The target is phosphoribosylpyrophosphate synthetase from Flavobacteriaceae.

Target sequence: MNYDTLSEAVTDLQKRGYIEDHNLQSDCIECKSLDYKMYIDQFEIDEMHRFEGASNPDDSSILFAISSDSFKLKGLLVDAYGAYADPLNIEMIQKLKYKALS

Starting nanobody, numbered sequentially along the chain: QVQLQESGGGLVQPGGSLRLSCAASGRSFSIVAASWFRQAPGKEREFVAVARWVLDDTFYADSVQGRFTVSRDDAKNTVYLQMNSLKPEDTAVYYCAILTKDSRGVLQPYWGQGTQVTVSA

Computed backbone of the complex, before any changes:
């Protein structure tokens, strides 16, 4: 909504303190650089942004801005749905979308 | 799996100092961050300080900046809040929160039961 591209959104969110990069797994998110994992109930989703491909919805991606306010941790999770479709991750993505809209 | 024991509170005169301790015990964990909160009578709990060892930084509420310091002793799995130049408005129950990483790499928060700090003339 506020951003034209994924790259623009990532850059702006990083300036707003969402520094850590997370990877999606089937039941958690993982930060490889700091070697930690979080389950869905262990973080908040502050923002969700969708970016769709011009000609192919399989090229779409979702960006989540994630935080733990009690410890001032902030980071990002990017899911490039069109680049990879793992059935084990689909349930986790739906949980993330639900959490973001709650 | 992890238990916290808070200590170090009490009664002190204005201008005095106290050091709060938050000792973590349990198996197969490391401490990656710690924060302190406080709650005065009739007020909401407020943030005091955080130390994030995964990021090698600290951050303090404006009201305590320059007077309070968070530190740790890794050998004892203990986090400290050093409170200097105490004022009556610092009177509150102080709570520590410890963010651990278990053997699977999963972050787990734990909260202490609180310790009373009273600053009075």
């Amino acid at each position: 909504m506020n951003y034209d591209t994924l790259s623009e959104a990532v850059t702006d969110l990083q300036k707003r303190g969402y520094i850590e990069d997370h990877n999606l797994q089937s039941d958690c998110i993982e930060c490889k650089s700091l070697d930690y994992k979080m389950y869905i109930d262990q973080f908040e989703i502050d923002e969700m942004h969708r970016f769709e491909g011009a000609s192919n919805p399989d090229d779409s991606s979702i960006l989540f801005a994630i935080s733990s306010d009690s410890f001032k941790l902030k980071g990002l999770l990017v899911d490039a749905y069109g680049a990879y479709a793992d059935p084990l991750n689909i349930e986790m993505i739906q949980k993330l979308k639900y959490k973001a809209l709650s | 799996q992890v238990q916290l024991q808070e200590s170090g509170g009490g009664l002190v005169q204005p201008g005095g100092s106290l050091r709060l301790s938050c000792a973590a015990s349990g198996r197969s964990f490391s401490i990656v961050a710690a924060s302190w909160f406080r709650q005065a009578p009739g007020k909401e709990r407020e943030f005091v300080a955080v130390a994030r060892w995964v990021l090698d930084d600290t951050f303090y509420a404006d009201s305590v900046q320059g007077r309070f310091t968070v530190s740790r002793d890794d050998a004892k799995n203990t986090v400290y809040l050093q409170m200097n130049s105490l004022k009556p408005e610092d009177t509150a129950v102080y709570y520590c929160a410890i963010l651990t990483k278990d053997s699977r790499g999963v972050l787990q928060p734990y909260w202490g039961q609180g310790t009373q700090v009273t600053v009075s003339a």

All structures and binding outcomes here are computed predictions, not measurements.

The first trial makes the swap Leu107Tyr in the binder's CDR3. The leucine rests against target Tyr36 and Met38, and its backbone hydrogen-bonds to target Lys37 and Gln42. Upon this swap, the complex is predicted to form far less readily. The variant cannot be placed reliably, perhaps because tyrosine is too bulky here. The starting design remains the template, the best design so far.

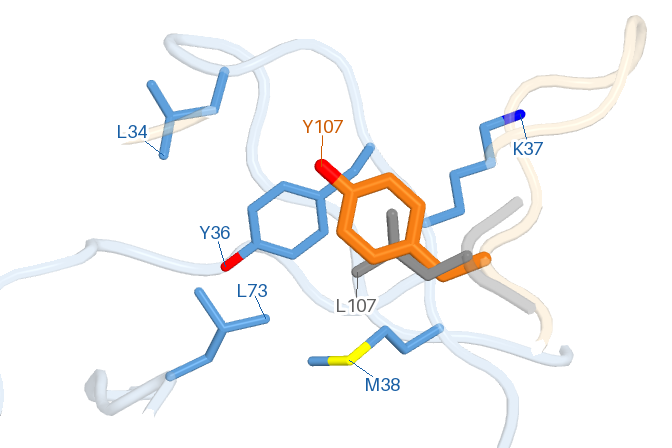
Leu107Tyr, with the old side chain in gray, the new in orange, and target residues including Tyr36, Lys37 and Met38 in blue. Here and below, any dashes link polar atoms that lie close in one sampled model; only those that persist from model to model count as bonds in the text.

Trial 2, Val106Thr + Gln108Glu, alters CDR3 residues that respectively touch target Tyr39 and hydrogen-bond to target Gln42. The pair seems to hurt predicted binding and is dropped. No dependable binding geometry emerges, and the effects of added polarity and added charge cannot be separated.

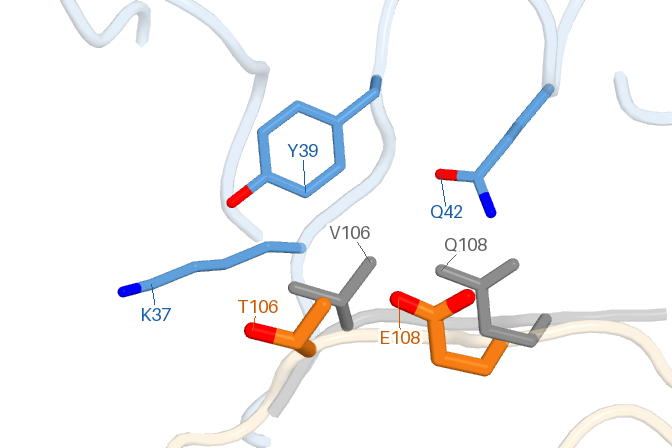
Val106Thr + Gln108Glu beside target Lys37, Tyr39 and Gln42.

Trial 3 is Leu55Arg in CDR2, where leucine only grazes target Glu20, Leu34 and Leu73. The variant's modeled engagement with the target likely intensifies. Arginine lies against target Ile19, Glu20 and Leu34 and forms a salt bridge with Glu20, so its reach and complementary charge probably explain the gain. This variant becomes the template.

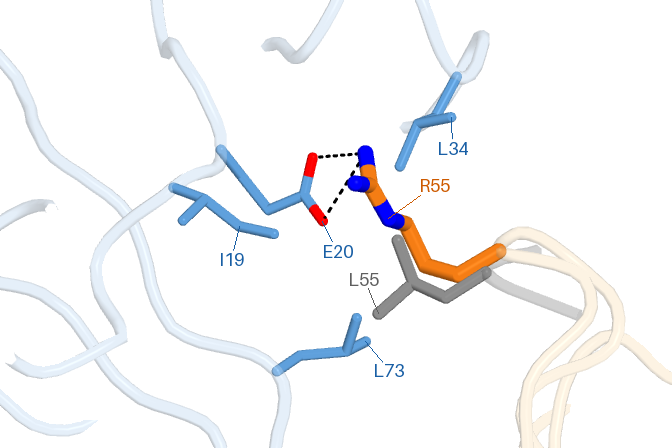
Leu55Arg beside target Ile19, Glu20, Leu34 and Leu73.

Trial 4, Gln108Asn, shortens a side chain that now only brushes target Gln42. Predicted affinity is essentially unaltered, and the template stands. Asparagine hydrogen-bonds to that target glutamine, but such a bond may do little more than replace one with water.

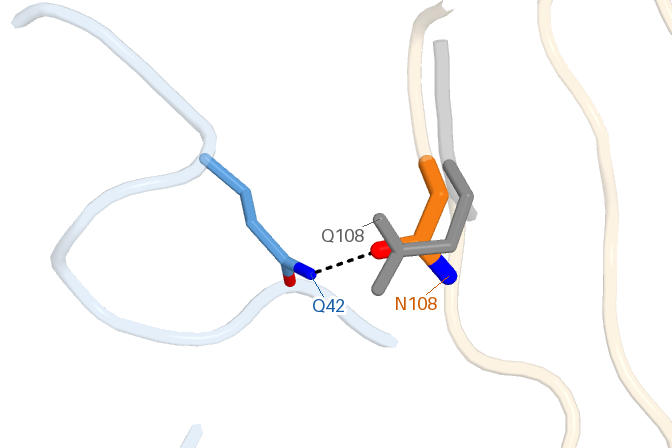
Gln108Asn beside target Gln42.

Trial 5 is Ser35Tyr in CDR1. The serine hydrogen-bonds to the backbone of target Ser70 and sits against target Phe71. Given this swap, the variant is expected to fall far short of the template in binding, and it is discarded. No convincing complex results, which suggests that a ring does not fit where serine does.

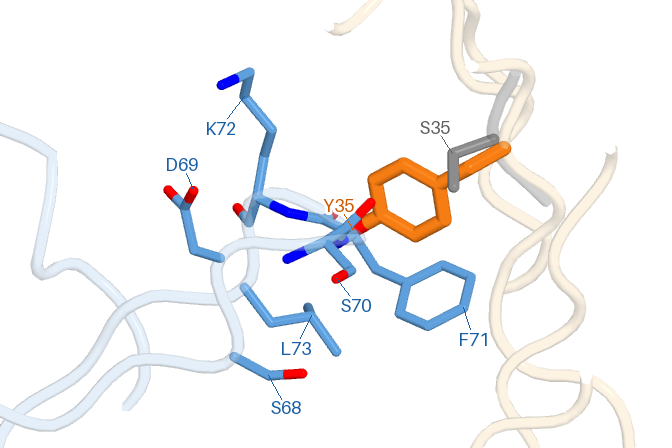
Ser35Tyr, laid onto the template's pose, near target Asp69, Ser70, Phe71 and Lys72.

Trial 6 combines Val50Ala + Val106Tyr. Val50 in CDR2 contacts target Phe71 and Lys72, while Val106 in CDR3 contacts target Tyr39. With both swaps, the complex is predicted to form more readily, and both enter the template. Tyrosine hydrogen-bonds to target Asp27 and spreads over target Cys28, Lys37 and Tyr39, whereas alanine scarcely reaches target Lys72. Binder Arg52 and Phe59 now lean on that lysine and binder Arg104 hydrogen-bonds to target Tyr39, though binder Arg55 loses its packing against target Glu20. The tyrosine's broader footprint is a plausible cause, but neither swap is tested alone.

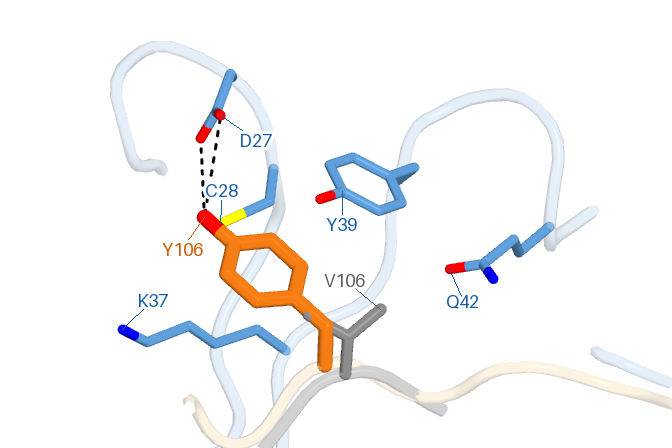
Val106Tyr beside target Asp27, Cys28, Lys37 and Tyr39.

Trial 7, Leu99Val, shortens a CDR3 residue lying against target Phe71. It seems to hurt predicted binding severely and is not kept. Valine still meets the ring, but binder Ala33 loses it, and binder Ser35 and Phe37 lose their hold on target Ser70. Despite new contacts elsewhere, the shorter, branched side chain apparently unsettles this patch.

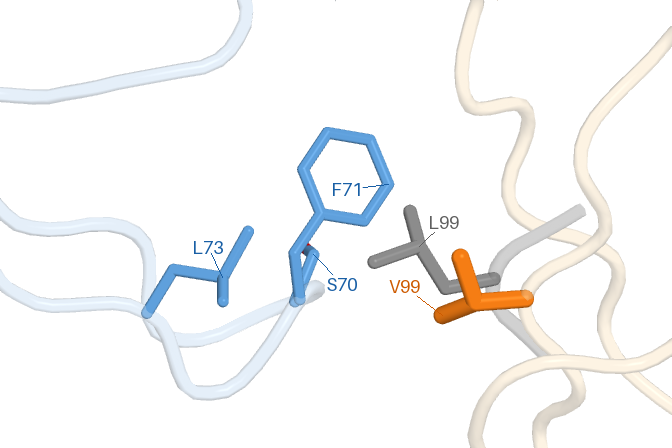
Leu99Val beside target Ser70, Phe71 and Leu73.

Trial 8 is Arg52Ile + Tyr106Glu. Arg52 in CDR2 lies along target Lys72 and hydrogen-bonds to its backbone, while binder Tyr106 engages target Asp27, Cys28, Lys37 and Tyr39. Modeled engagement likely fades sharply, so the template stays. Isoleucine touches target Lys72 and Leu73 without the hydrogen bond, and glutamate keeps only target Tyr39. The salt bridge from binder Lys101 to target Asp35 also disappears. Lost polar bonds and repulsion from target Asp27 could both contribute.

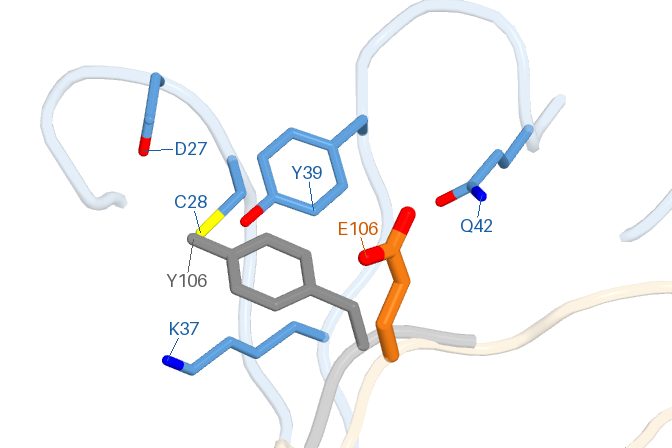
Tyr106Glu beside target Asp27, Cys28, Lys37 and Tyr39.

Trial 9, Ser35Phe + Tyr106His, replaces the serine at target Ser70 and Phe71 and the tyrosine bonded to target Asp27. The variant is expected to bind far less well than the template and is set aside. It has no reliable placement. Crowding at binder position 35 would agree with Ser35Tyr, although histidine may share the blame.

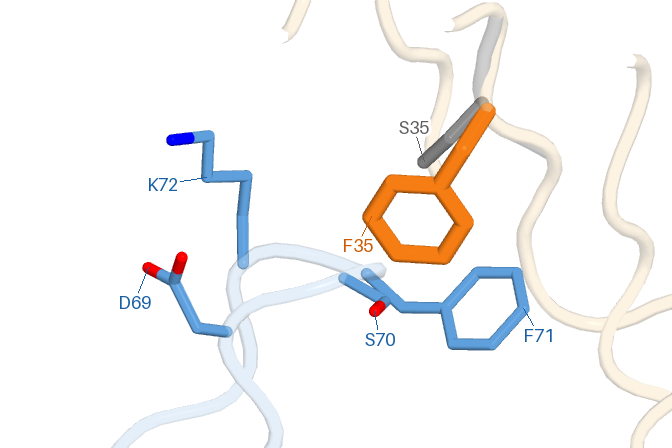
Ser35Phe, laid onto the template's pose, near target Asp69, Ser70, Phe71 and Lys72.

Trial 10, Leu107Asp, returns to the leucine against target Tyr36 and Met38. Predicted affinity is heavily compromised, and the swap is rejected. The modeled arrangement is too uncertain to assign contacts, but burying a charge against these largely nonpolar neighbors is probably costly.

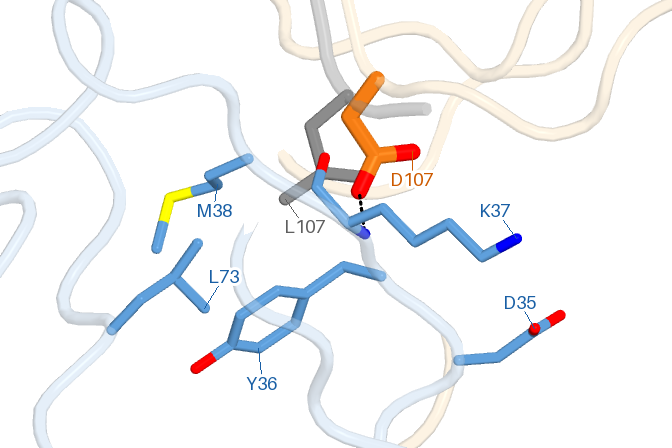
Leu107Asp near target Tyr36, Lys37 and Met38.

Trial 11, Leu107Val, replaces the same leucine, whose backbone bonds to target Lys37 and Gln42. Upon this swap, the complex is predicted to form more readily, giving a new template. Valine preserves both bonds and the contact with target Met38, while trading target Tyr36 for Lys37. Binder Lys101 and Arg104 also shift, gaining hydrogen bonds to target Leu34 and Lys37 respectively. A compact nonpolar residue may let CDR3 settle along this target strand in a way that tyrosine and aspartate cannot.

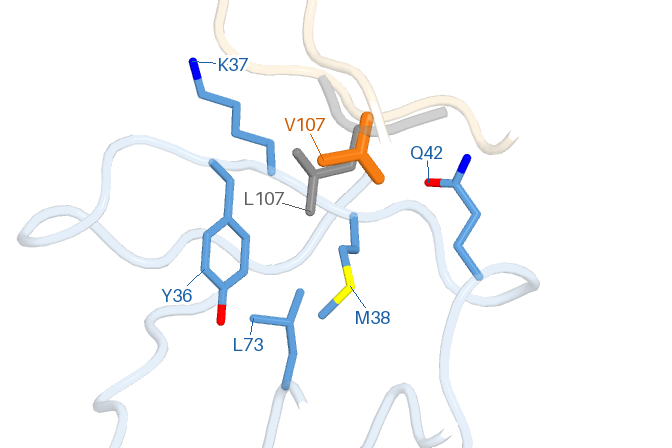
Leu107Val beside target Tyr36, Lys37, Met38 and Gln42.

Trial 12, Leu99Trp, enlarges the leucine facing target Phe71. It seems to hurt predicted binding and is dropped. Tryptophan adds contacts with target Met38, Gln42 and Ser70, including hydrogen bonds to the serine, but binder Ala97 leaves target Phe71 and binder Val54 leaves target Leu34. Together with Leu99Val, this suggests a space sized for leucine.

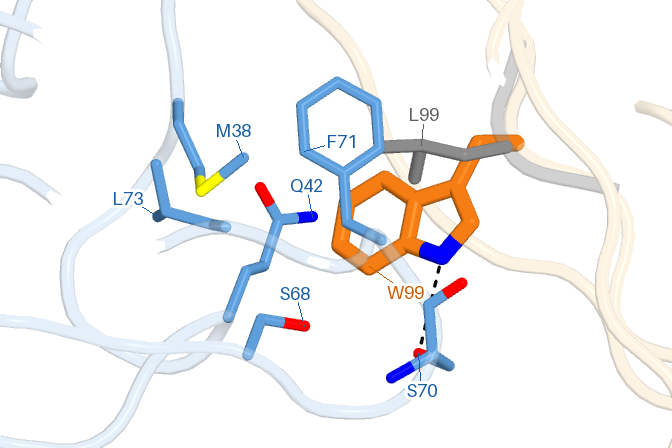
Leu99Trp beside target Met38, Gln42, Ser70 and Phe71.

Trial 13, Ile98Met + Gln108Thr, changes CDR3 residues that merely skim target Phe71 and Gln42 respectively. Modeled engagement likely remains steady, and neither swap is kept. The replacements stay just as peripheral, which probably explains the indifference.

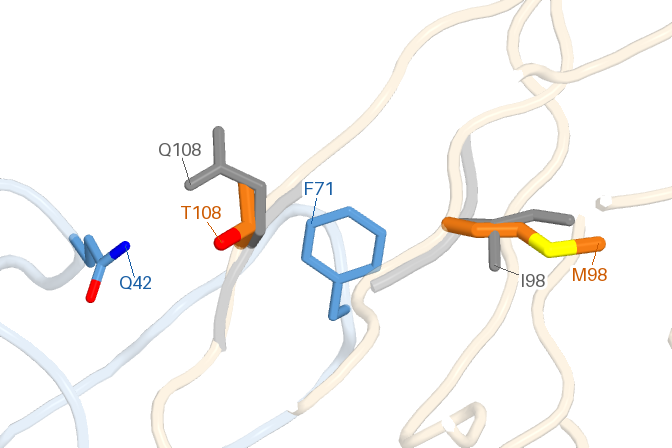
Ile98Met + Gln108Thr near target Gln42 and Phe71.

Trial 14 is Arg55Asn + Pro109Val. The arginine pairs with target Glu20 and touches target Leu34, while the CDR3 proline rests on target Phe71. Predicted affinity is compromised, and the template stands. Valine maintains the proline's contact, but asparagine hardly reaches the arginine's partners. The lost salt bridge is a likely cause, though this trial cannot isolate it.

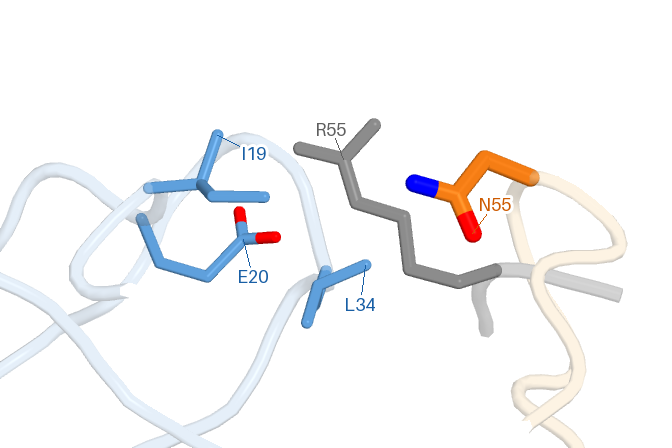
Arg55Asn beside target Ile19, Glu20 and Leu34.

Trial 15 makes Arg55Asn alone, again replacing the partner of target Glu20 and Leu34. The variant is expected to fall short of the template in binding and is discarded. Asparagine makes no lasting contact, and a new salt bridge from binder Arg52 to target Glu20 apparently fails to compensate. This swap thus suffices for a loss without Pro109Val.

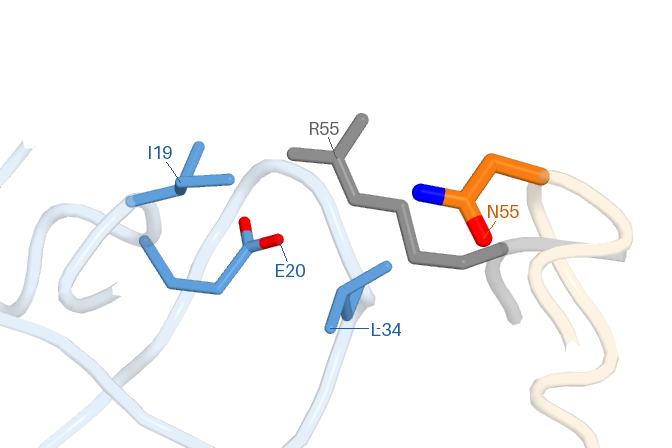
Arg55Asn with target Ile19, Glu20 and Leu34.

Trial 16 is Gly105Tyr in CDR3, where glycine bonds backbone to backbone with target Lys37. The complex is predicted to form about as readily, so glycine stays. Tyrosine preserves that bond and adds contact with target Asp35 and Tyr36, but binder Lys101 loses its salt bridge to target Asp35, and binder Arg104 its bond to target Lys37. Gains and losses may cancel.

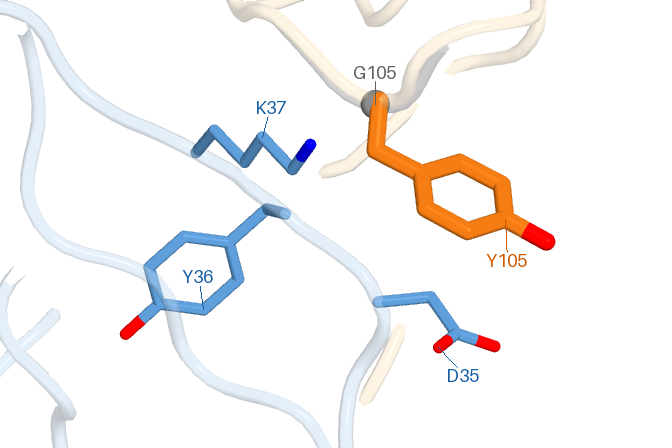
Gly105Tyr beside target Asp35, Tyr36 and Lys37.

The best design overall carries Val50Ala + Leu55Arg + Val106Tyr + Leu107Val. Its interface is modeled with confidence, and it is predicted to bind far better than the starting nanobody.

Final sequence: QVQLQESGGGLVQPGGSLRLSCAASGRSFSIVAASWFRQAPGKEREFVAAARWVRDDTFYADSVQGRFTVSRDDAKNTVYLQMNSLKPEDTAVYYCAILTKDSRGYVQPYWGQGTQVTVSA

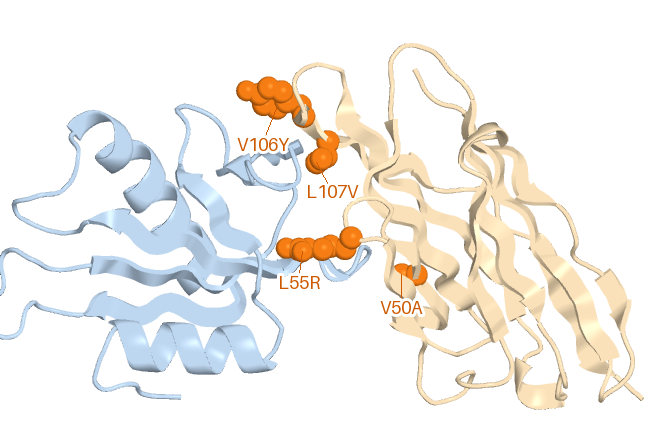
The final complex, with the target in pale blue, the binder in pale orange, and side chains that differ from the start as orange spheres.

The predictions favor a binder that fits closely around target Ser70, Phe71 and Lys72, with a small serine at binder position 35 and leucine at 99. They also favor a CDR3 whose backbone pairs with the target strand at Lys37, with a compact nonpolar valine at binder position 107. A long, positive arginine at binder position 55 suits target Glu20. Binder Tyr106, reaching target Asp27, and binder Arg52, holding target Lys72, appear useful, though neither is tested alone. Binder position 108 tolerates the neutral polar residues tried, and 105 accepts tyrosine without benefit. The predictions disfavor aromatic bulk at binder positions 35, 99 and 107, shortening at 55 or 99, and negative charge at 107 and possibly 106. Added contacts appear to help only when the surrounding fit survives.